The starting design was a 63-residue minibinder that laid a sheet of four strands against its target, a DUF3997 domain-containing protein from Rubripirellula amarantea. Experiments played no part here: the structures and all effects on binding were computed.

Target: MESRLSVPGDGWRSSLMKHSVLLLLTTVMLGCQPVAFGPGLQDFSAPLPHGYFIHRTSAHQIIVAPQQWSPDTPIIPTKVVELDHDDQFIIAKQQLLERRSPNNPNDTYEQPKPDAFQYWILDMQTPKVYGPFTEEEFDIERSGLAVPTELQLHDVYDYRP

Starting design: EEYEYTPAYLLSYNEETGRYNILARVRKKDDPDSDFYDMAFVYDEDEGIVMYQLYDKNGRRVK

Predicted starting complex, target first:
């Protein structure tokens, strides 16, 4: 039985990507959340300086990104749980995710991994992203980048409009 | 590597370029027990995926 096809790393945009995106577009064309039970109202995009946003697209998909990106556009991946910003910098705390049922391949739901955090600094002006850091590395790196000390991480939901 | 996608989220559409910014959580097809990657990509109706970023389970960018 043919169980899989390998795609070269550099060929990510090749024929496999076409097939994968066709499946994604079929889902998108049927609606982004065709069975959107519960709180679609909890999703939001909160503006930040320089065209950046906090995008919550599901309970456990919260990122920092502009609305449009290129391969070189810096983003902060899911799950952003805390952040702060000024007119130049974003600092963020990210919680890693784990599979809810790792022994059941049909259960694709994920949940926050307890006590598994990483930290990020994004300079919106250059722009450039730094991380992922441990908390200790983050304290060192924010000083080295002259991130203002008054920036203090707080709950991402403080930004919900 | 072959990847499987969970349902994707259409974040935005750029009318000037005809391109979509899409987010998905993906896993390796040959290892369905593997952890998920974060994928941020741009889709063009005529060209397909024209660019992407891929982050591993530890948040490190790998593509």
């Amino acid at each position: 039985m043919e169980s899989r096809l390998s795609v070269p790393g550099d060929g990510w945009r090749s024929s496999l990507m076409k097939h994968s995106v066709l499946l994604l577009l079929t889902t998108v064309m049927l609606g982004c959340q065709p069975v959107a039970f519960g709180p679609g109202l909890q999703d939001f995009s909160a503006p930040l300086p320089h065209g950046y946003f906090i995008h919550r697209t599901s309970a456990h998909q919260i990122i920092v990104a502009p609305q449009q990106w290129s391969p070189d556009t810096p983003i902060i991946p899911t799950k952003v749980v805390e952040l702060d910003h000024d007119d130049q910098f974003i600092i963020a705390k990210q919680q890693l995710l784990e599979r809810r049922s790792p022994n059941n391949p049909n259960d694709t739901y994920e949940q926050p991994k307890p006590d598994a955090f990483q930290y990020w600094i994004l300079d919106m002006q250059t722009p450039k992203v730094y991380g992922p850091f441990t908390e200790e590395e983050f304290d060192i790196e924010r000083s080295g980048l002259a991130v203002p000390t008054e920036l203090q991480l707080h709950d991402v939901y403080d930004y919900r409009p | 590597e072959e990847y499987e996608y969970t349902p994707a989220y259409l974040l935005s559409y750029n009318e000037e370029t005809g391109r979509y910014n899409i987010l998905a959580r993906v896993r390796k097809k040959d290892d369905p027990d593997s952890d998920f990657y974060d994928m941020a990509f741009v889709y063009d109706e005529d060209e397909g995926i024209v660019m992407y970023q891929l982050y591993d389970k530890n948040g490190r960018r790998v593509k």

The binder's strands reached across the target's His55, Thr57 and Ile63 and followed a long target loop from Gln67 to Thr78. Binder Arg25 formed a salt bridge with target Glu110, while the loop after the second strand hydrogen-bonded to target Arg99 through its backbone. Each trial made one swap in the template, meaning the best design up to that point, and was judged against it.

The first trial put tryptophan in place of Lys57, a binder loop residue that only grazed the target's Leu96. The variant underperformed badly in silico, and no reliable bound arrangement emerged. So faint an original contact does not explain the loss, though a bulky ring may have been hard to accommodate where a flexible, charged side chain had been.

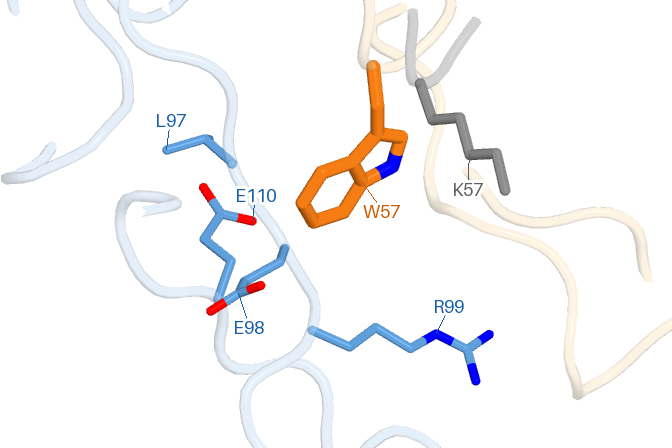
Tryptophan (orange, the new side chain) in place of Lys57 (gray, the old one), with target residues Leu97, Glu98, Arg99 and Glu110 in blue. These views use one predicted model apiece and draw its polar contacts as dashes; the discussion ignores those that don't recur across predictions.

Next came leucine in place of Tyr9, which lay on the binder's first strand and rested against target Thr57. This came out far behind in the prediction, with the binder's position left uncertain. Leucine is hydrophobic but shorter than tyrosine and lacks its flat ring and hydroxyl, so it may have been unable to cover the same surface.

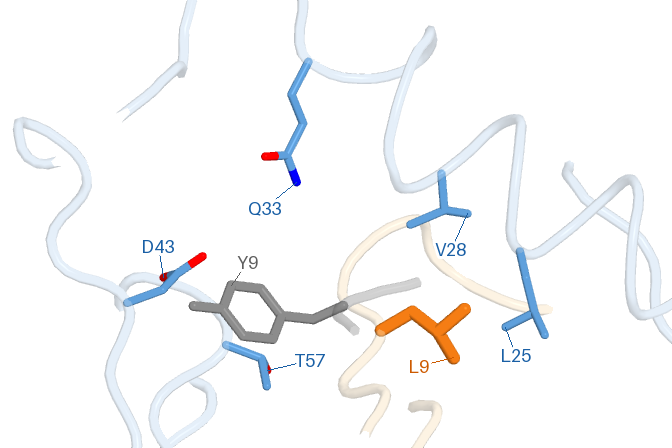
Leucine in place of Tyr9, shown with target Leu25, Val28, Gln33, Asp43 and Thr57.

On the same strand, tryptophan was tried in place of Tyr5, which had no consistent contact with the target. The swap was expected to hurt, and the complex could not be modelled with confidence. The contacts offer no explanation. The starting design remained the template.

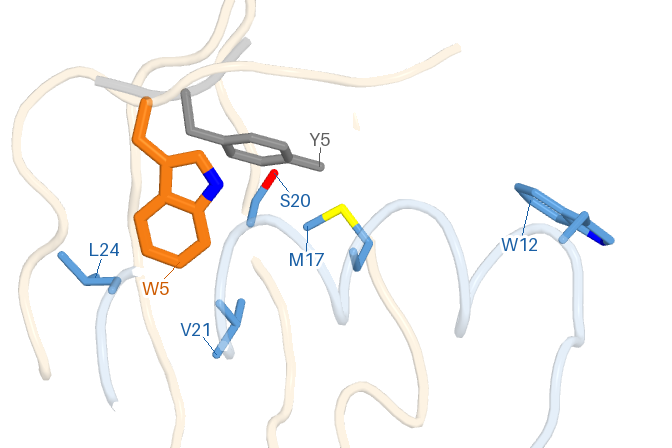
Tryptophan in place of Tyr5, shown with target Trp12, Met17, Ser20, Val21 and Leu24.

Aspartate then went in place of Asn58, a binder loop residue whose backbone hydrogen-bonded to target Gln118. The prediction was essentially unchanged. Asp58 kept that bond, as one might expect of an interaction made by the main chain. The binder shifted and its Asp38 picked up a hydrogen bond to target Gln61, but the swap was not retained.

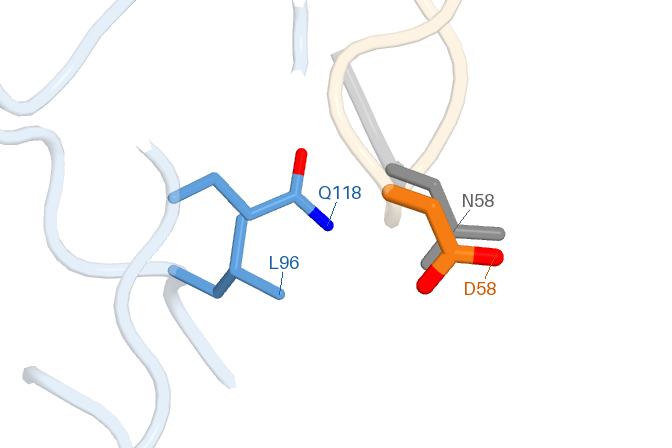
Aspartate in place of Asn58, shown with target Leu96 and Gln118.

The following trial put histidine in place of Met51, on the binder's fourth strand, where methionine lay against target Ser70 and Pro71. This variant outperformed the template in silico and replaced it. His51 kept those neighbours and also reached Trp69, while the binder resettled with Asp38 hydrogen-bonded to target Gln61. That bond had just appeared without any benefit, so the likelier source of the gain was the flat imidazole ring fitting against the tryptophan and proline.

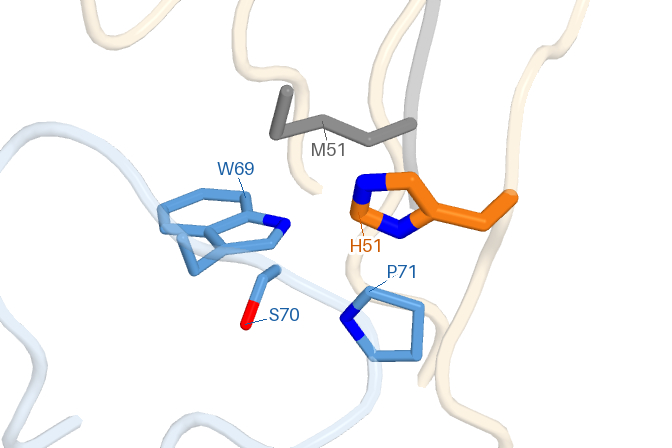
Histidine in place of Met51, shown with target Trp69, Ser70 and Pro71.

With His51 on board, glutamate was tested in place of Asp35, a binder loop residue at the very edge of contact with target Arg99. The result was level with the template. Despite its longer reach, glutamate still only brushed the arginine, which probably explains why it added nothing. A shift that brought binder Ile22 against target Leu25 made no evident difference either.

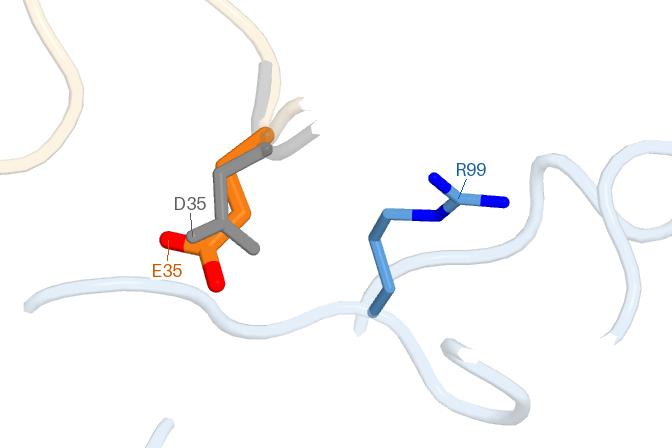
Glutamate in place of Asp35, shown with target Arg99.

On the third strand, phenylalanine went in place of Asp38, which sat against target Pro77 and Thr78 and hydrogen-bonded to Gln61 and the Thr78 backbone. It came out neither ahead nor behind in the prediction. In a shifted complex, the ring gave up the hydrogen bonds, stayed against Pro77 and Thr78, and added Ile63. Hydrophobic contact seems to have roughly repaid the lost polar interactions, and aspartate stayed in the template.

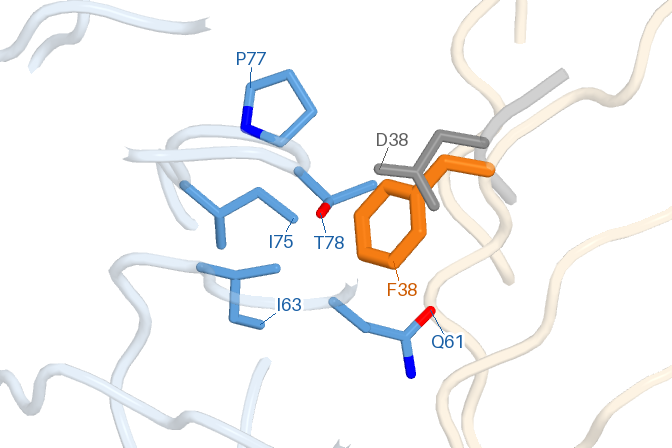
Phenylalanine in place of Asp38, shown with target Gln61, Ile63, Ile75, Pro77 and Thr78.

Another trial put aspartate in place of His51, whose ring met target Trp69, Ser70 and Pro71. The variant underperformed in silico. Asp51 retained only Pro71, and as the binder moved, its Gln53 gained contact with that proline while Asp38 left target Pro77. A short, charged side chain probably covered this patch poorly, consistent with histidine's advantage over methionine having come from its reach to Trp69.

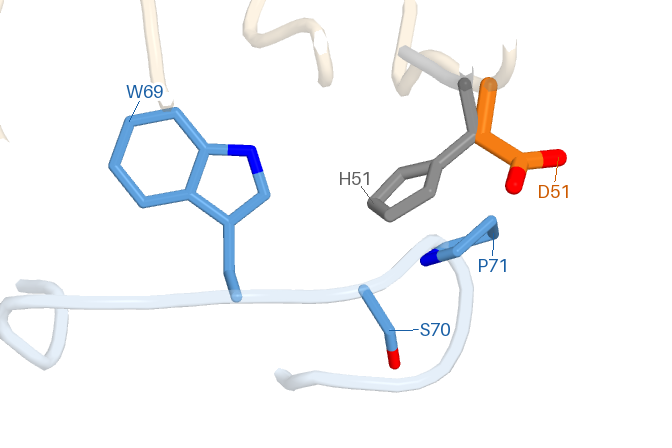
Aspartate in place of His51, shown with target Trp69, Ser70 and Pro71.

Serine was then tried in place of Asp35, removing the negative charge that hovered near target Arg99. This was expected neither to help nor to hurt. Serine likewise made only glancing contact, and the shifted binder lost its Thr6 contact with target Thr108 and its Asp38 bond to target Gln61 at no clear cost. With aspartate, glutamate and serine all comparable, the charge here apparently mattered little.

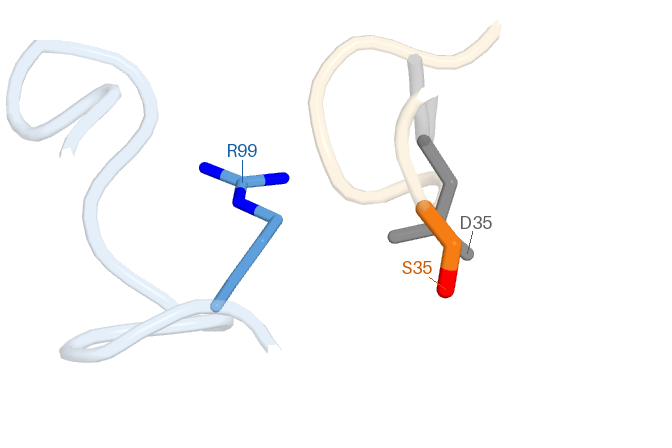
Serine in place of Asp35, shown with target Arg99.

Back on the first strand, methionine went in place of Leu10, which just skimmed target Phe37. The prediction hardly moved. Met10 settled against target Thr26, and a shift brought binder Tyr9 onto Phe37. Exchanging similarly sized hydrophobic side chains seems to have rearranged peripheral contacts without improving the fit, so leucine was kept.

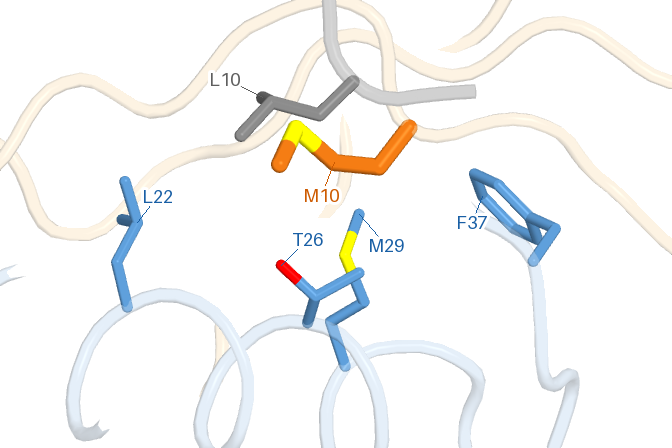
Methionine in place of Leu10, shown with target Leu22, Thr26, Met29 and Phe37.

Further along, proline was put in place of Ser12, which touched target Gln67 and hydrogen-bonded to its backbone. This swap was expected to hurt severely. Pro12 still touched Gln67, but the hydrogen bond was gone, and the displaced binder also lost the bond from Asp38 to target Gln61. Proline has neither a hydroxyl nor a backbone amide hydrogen and tends to distort strands, so both lost bonding and local strain may have contributed.

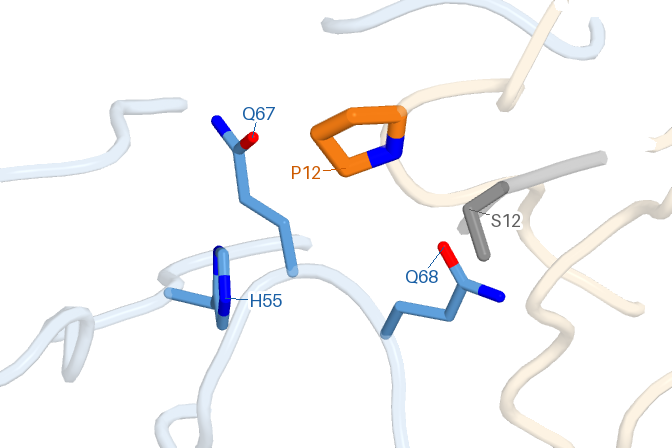
Proline in place of Ser12, shown with target His55, Gln67 and Gln68.

On the second strand, the swap was tryptophan in place of Asn21, which nestled against target Gln68 and Trp69. It fell far behind in the prediction and yielded no dependable model of the complex. A plausible reading is that the small polar residue fitted closely against the target loop, where an indole had too little room.

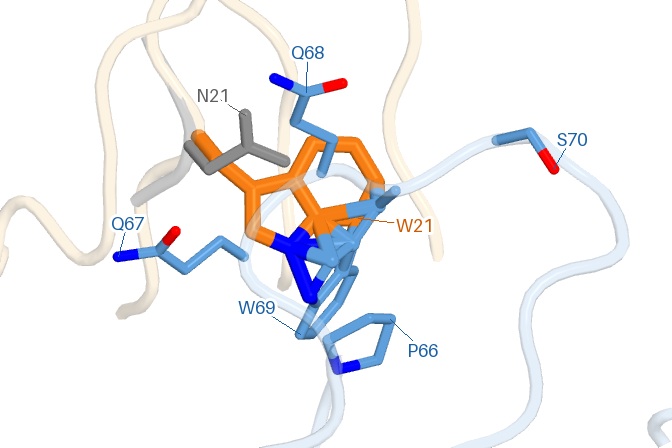
Tryptophan in place of Asn21, shown with the target stretch from Pro66 to Ser70.

The next trial put phenylalanine in place of Ala40, a third-strand residue that touched only target Trp69. It came out ahead in the prediction and joined His51 in the template. Phe40 kept Trp69 and extended to Ile63, Ile75 and Pro77, while an accompanying shift brought binder Tyr9 against target Pro39. Alanine had probably left a hydrophobic hollow underfilled, and the ring could occupy it without giving up any side-chain hydrogen bonds, unlike the one at position 38.

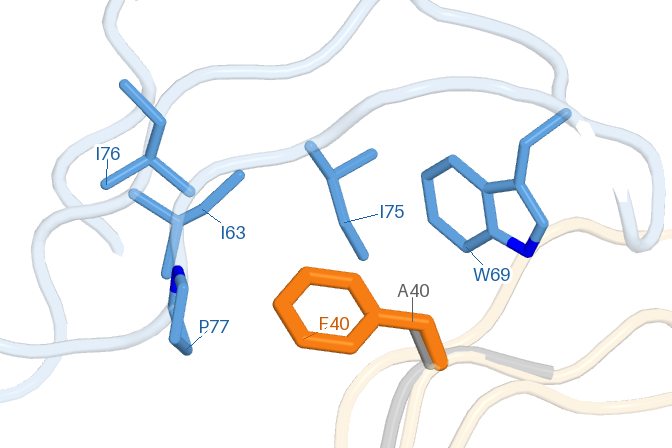
Phenylalanine in place of Ala40, shown with target Ile63, Trp69, Ile75, Ile76 and Pro77.

Arginine was then tested in place of Pro32, a binder loop residue that leaned on target Pro105 and hydrogen-bonded through its backbone to Arg99. The variant performed on a par with the template in silico. With some movement of the binder, Arg32 kept the backbone bond and traded the Pro105 contact for a hydrogen bond to Asn106. The exchange appears to have been about even, and proline stayed.

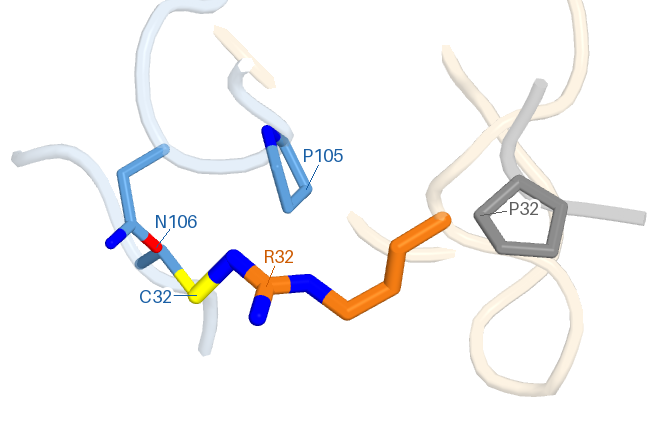
Arginine in place of Pro32, shown with target Cys32, Pro105 and Asn106.

Near the beginning of the first strand, leucine went in place of Thr6, which contacted target Thr108. The swap was expected to help, and it was carried forward. Leu6 held on to Thr108 and also reached Gln33. Elsewhere, binder Arg25 gained contact with target Gln61, and binder Leu23 lost touch with target Trp69. The longer, nonpolar side chain probably bridged the space between its two target neighbours better than threonine could.

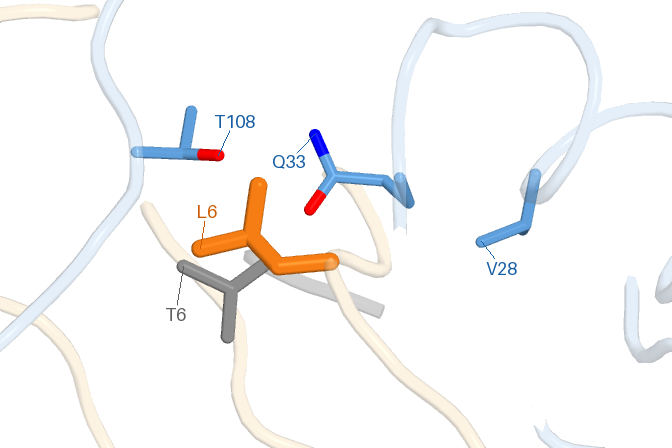
Leucine in place of Thr6, shown with target Val28, Gln33 and Thr108.

Isoleucine was tried in place of Phe36, a binder loop residue lying across target Arg99, Thr108 and Glu110. It came out even in the prediction and was not adopted. Ile36 kept the same partners, suggesting that an aliphatic side chain could serve here. The backbone hydrogen bonds from binder Pro32, Asp33 and Ser34 to Arg99 disappeared, so those bonds may have mattered less than the structure implied.

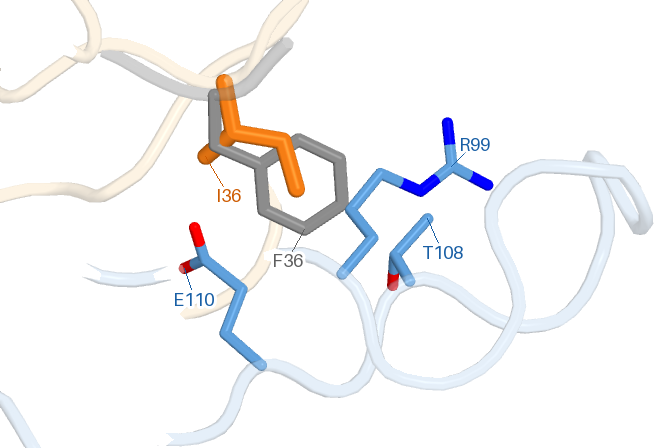
Isoleucine in place of Phe36, shown with target Arg99, Thr108 and Glu110.

Valine then went in place of Ile22, a second-strand residue in marginal contact with target Trp69. No appreciable effect was predicted, and the template stood. Val22 only grazed Trp69 and Met29. Binder Glu4, Tyr5 and Leu10 picked up target Gln33, Leu30 and Leu22, respectively, while Phe40 lost target Pro77. These changes may have offset one another, and trimming a methyl group at the margin probably cost little.

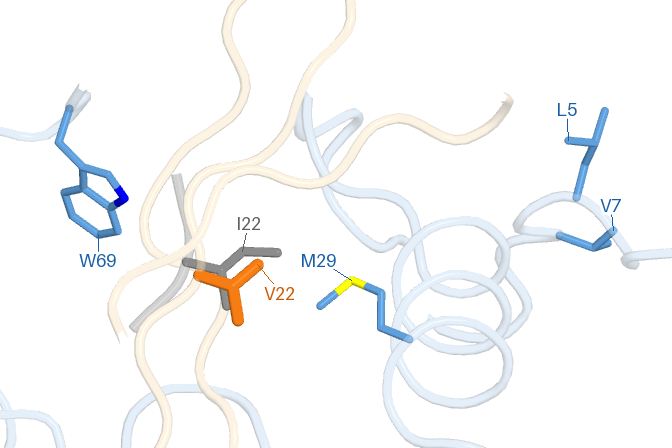
Valine in place of Ile22, shown with target Leu5, Val7, Met29 and Trp69.

The best design overall therefore carried leucine in place of Thr6, phenylalanine in place of Ala40 and histidine in place of Met51. It far outperformed the starting design in silico, and its interface was modelled with confidence.

Final design: EEYEYLPAYLLSYNEETGRYNILARVRKKDDPDSDFYDMFFVYDEDEGIVHYQLYDKNGRRVK

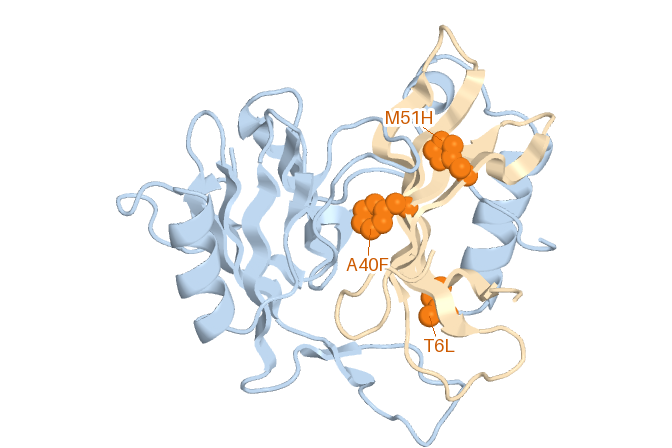
The whole final complex, with the target pale blue, the binder pale orange and the side chains that differ from the start as orange spheres.

Taken together, the predictions favored fuller coverage of the target surface around Trp69. They preferred a large hydrophobic ring at binder position 40, among target Ile63, Trp69, Ile75 and Pro77, and histidine over methionine or aspartate at 51, against Trp69, Ser70 and Pro71. At position 6 they favored leucine, spanning target Gln33 and Thr108. They also supported keeping Tyr9 against target Thr57 and the small polar Ser12 and Asn21 beside the Gln67 to Trp69 stretch. Binder Arg25, paired with target Glu110, and Gln53 and Tyr55, along the target loop, persisted in the final interface but were never varied.

Binder positions 10, 22, 32, 35, 36, 38 and 58 accepted the alternatives tried without predicted gain. The swaps to avoid, by these predictions, were proline at 12, leucine at 9, aspartate at 51 and tryptophan at 5, 21 or 57. Added bulk was favored where it extended an existing contact onto neighbouring target residues, and even there, as position 38 suggested, it could be cancelled out by the loss of hydrogen bonds.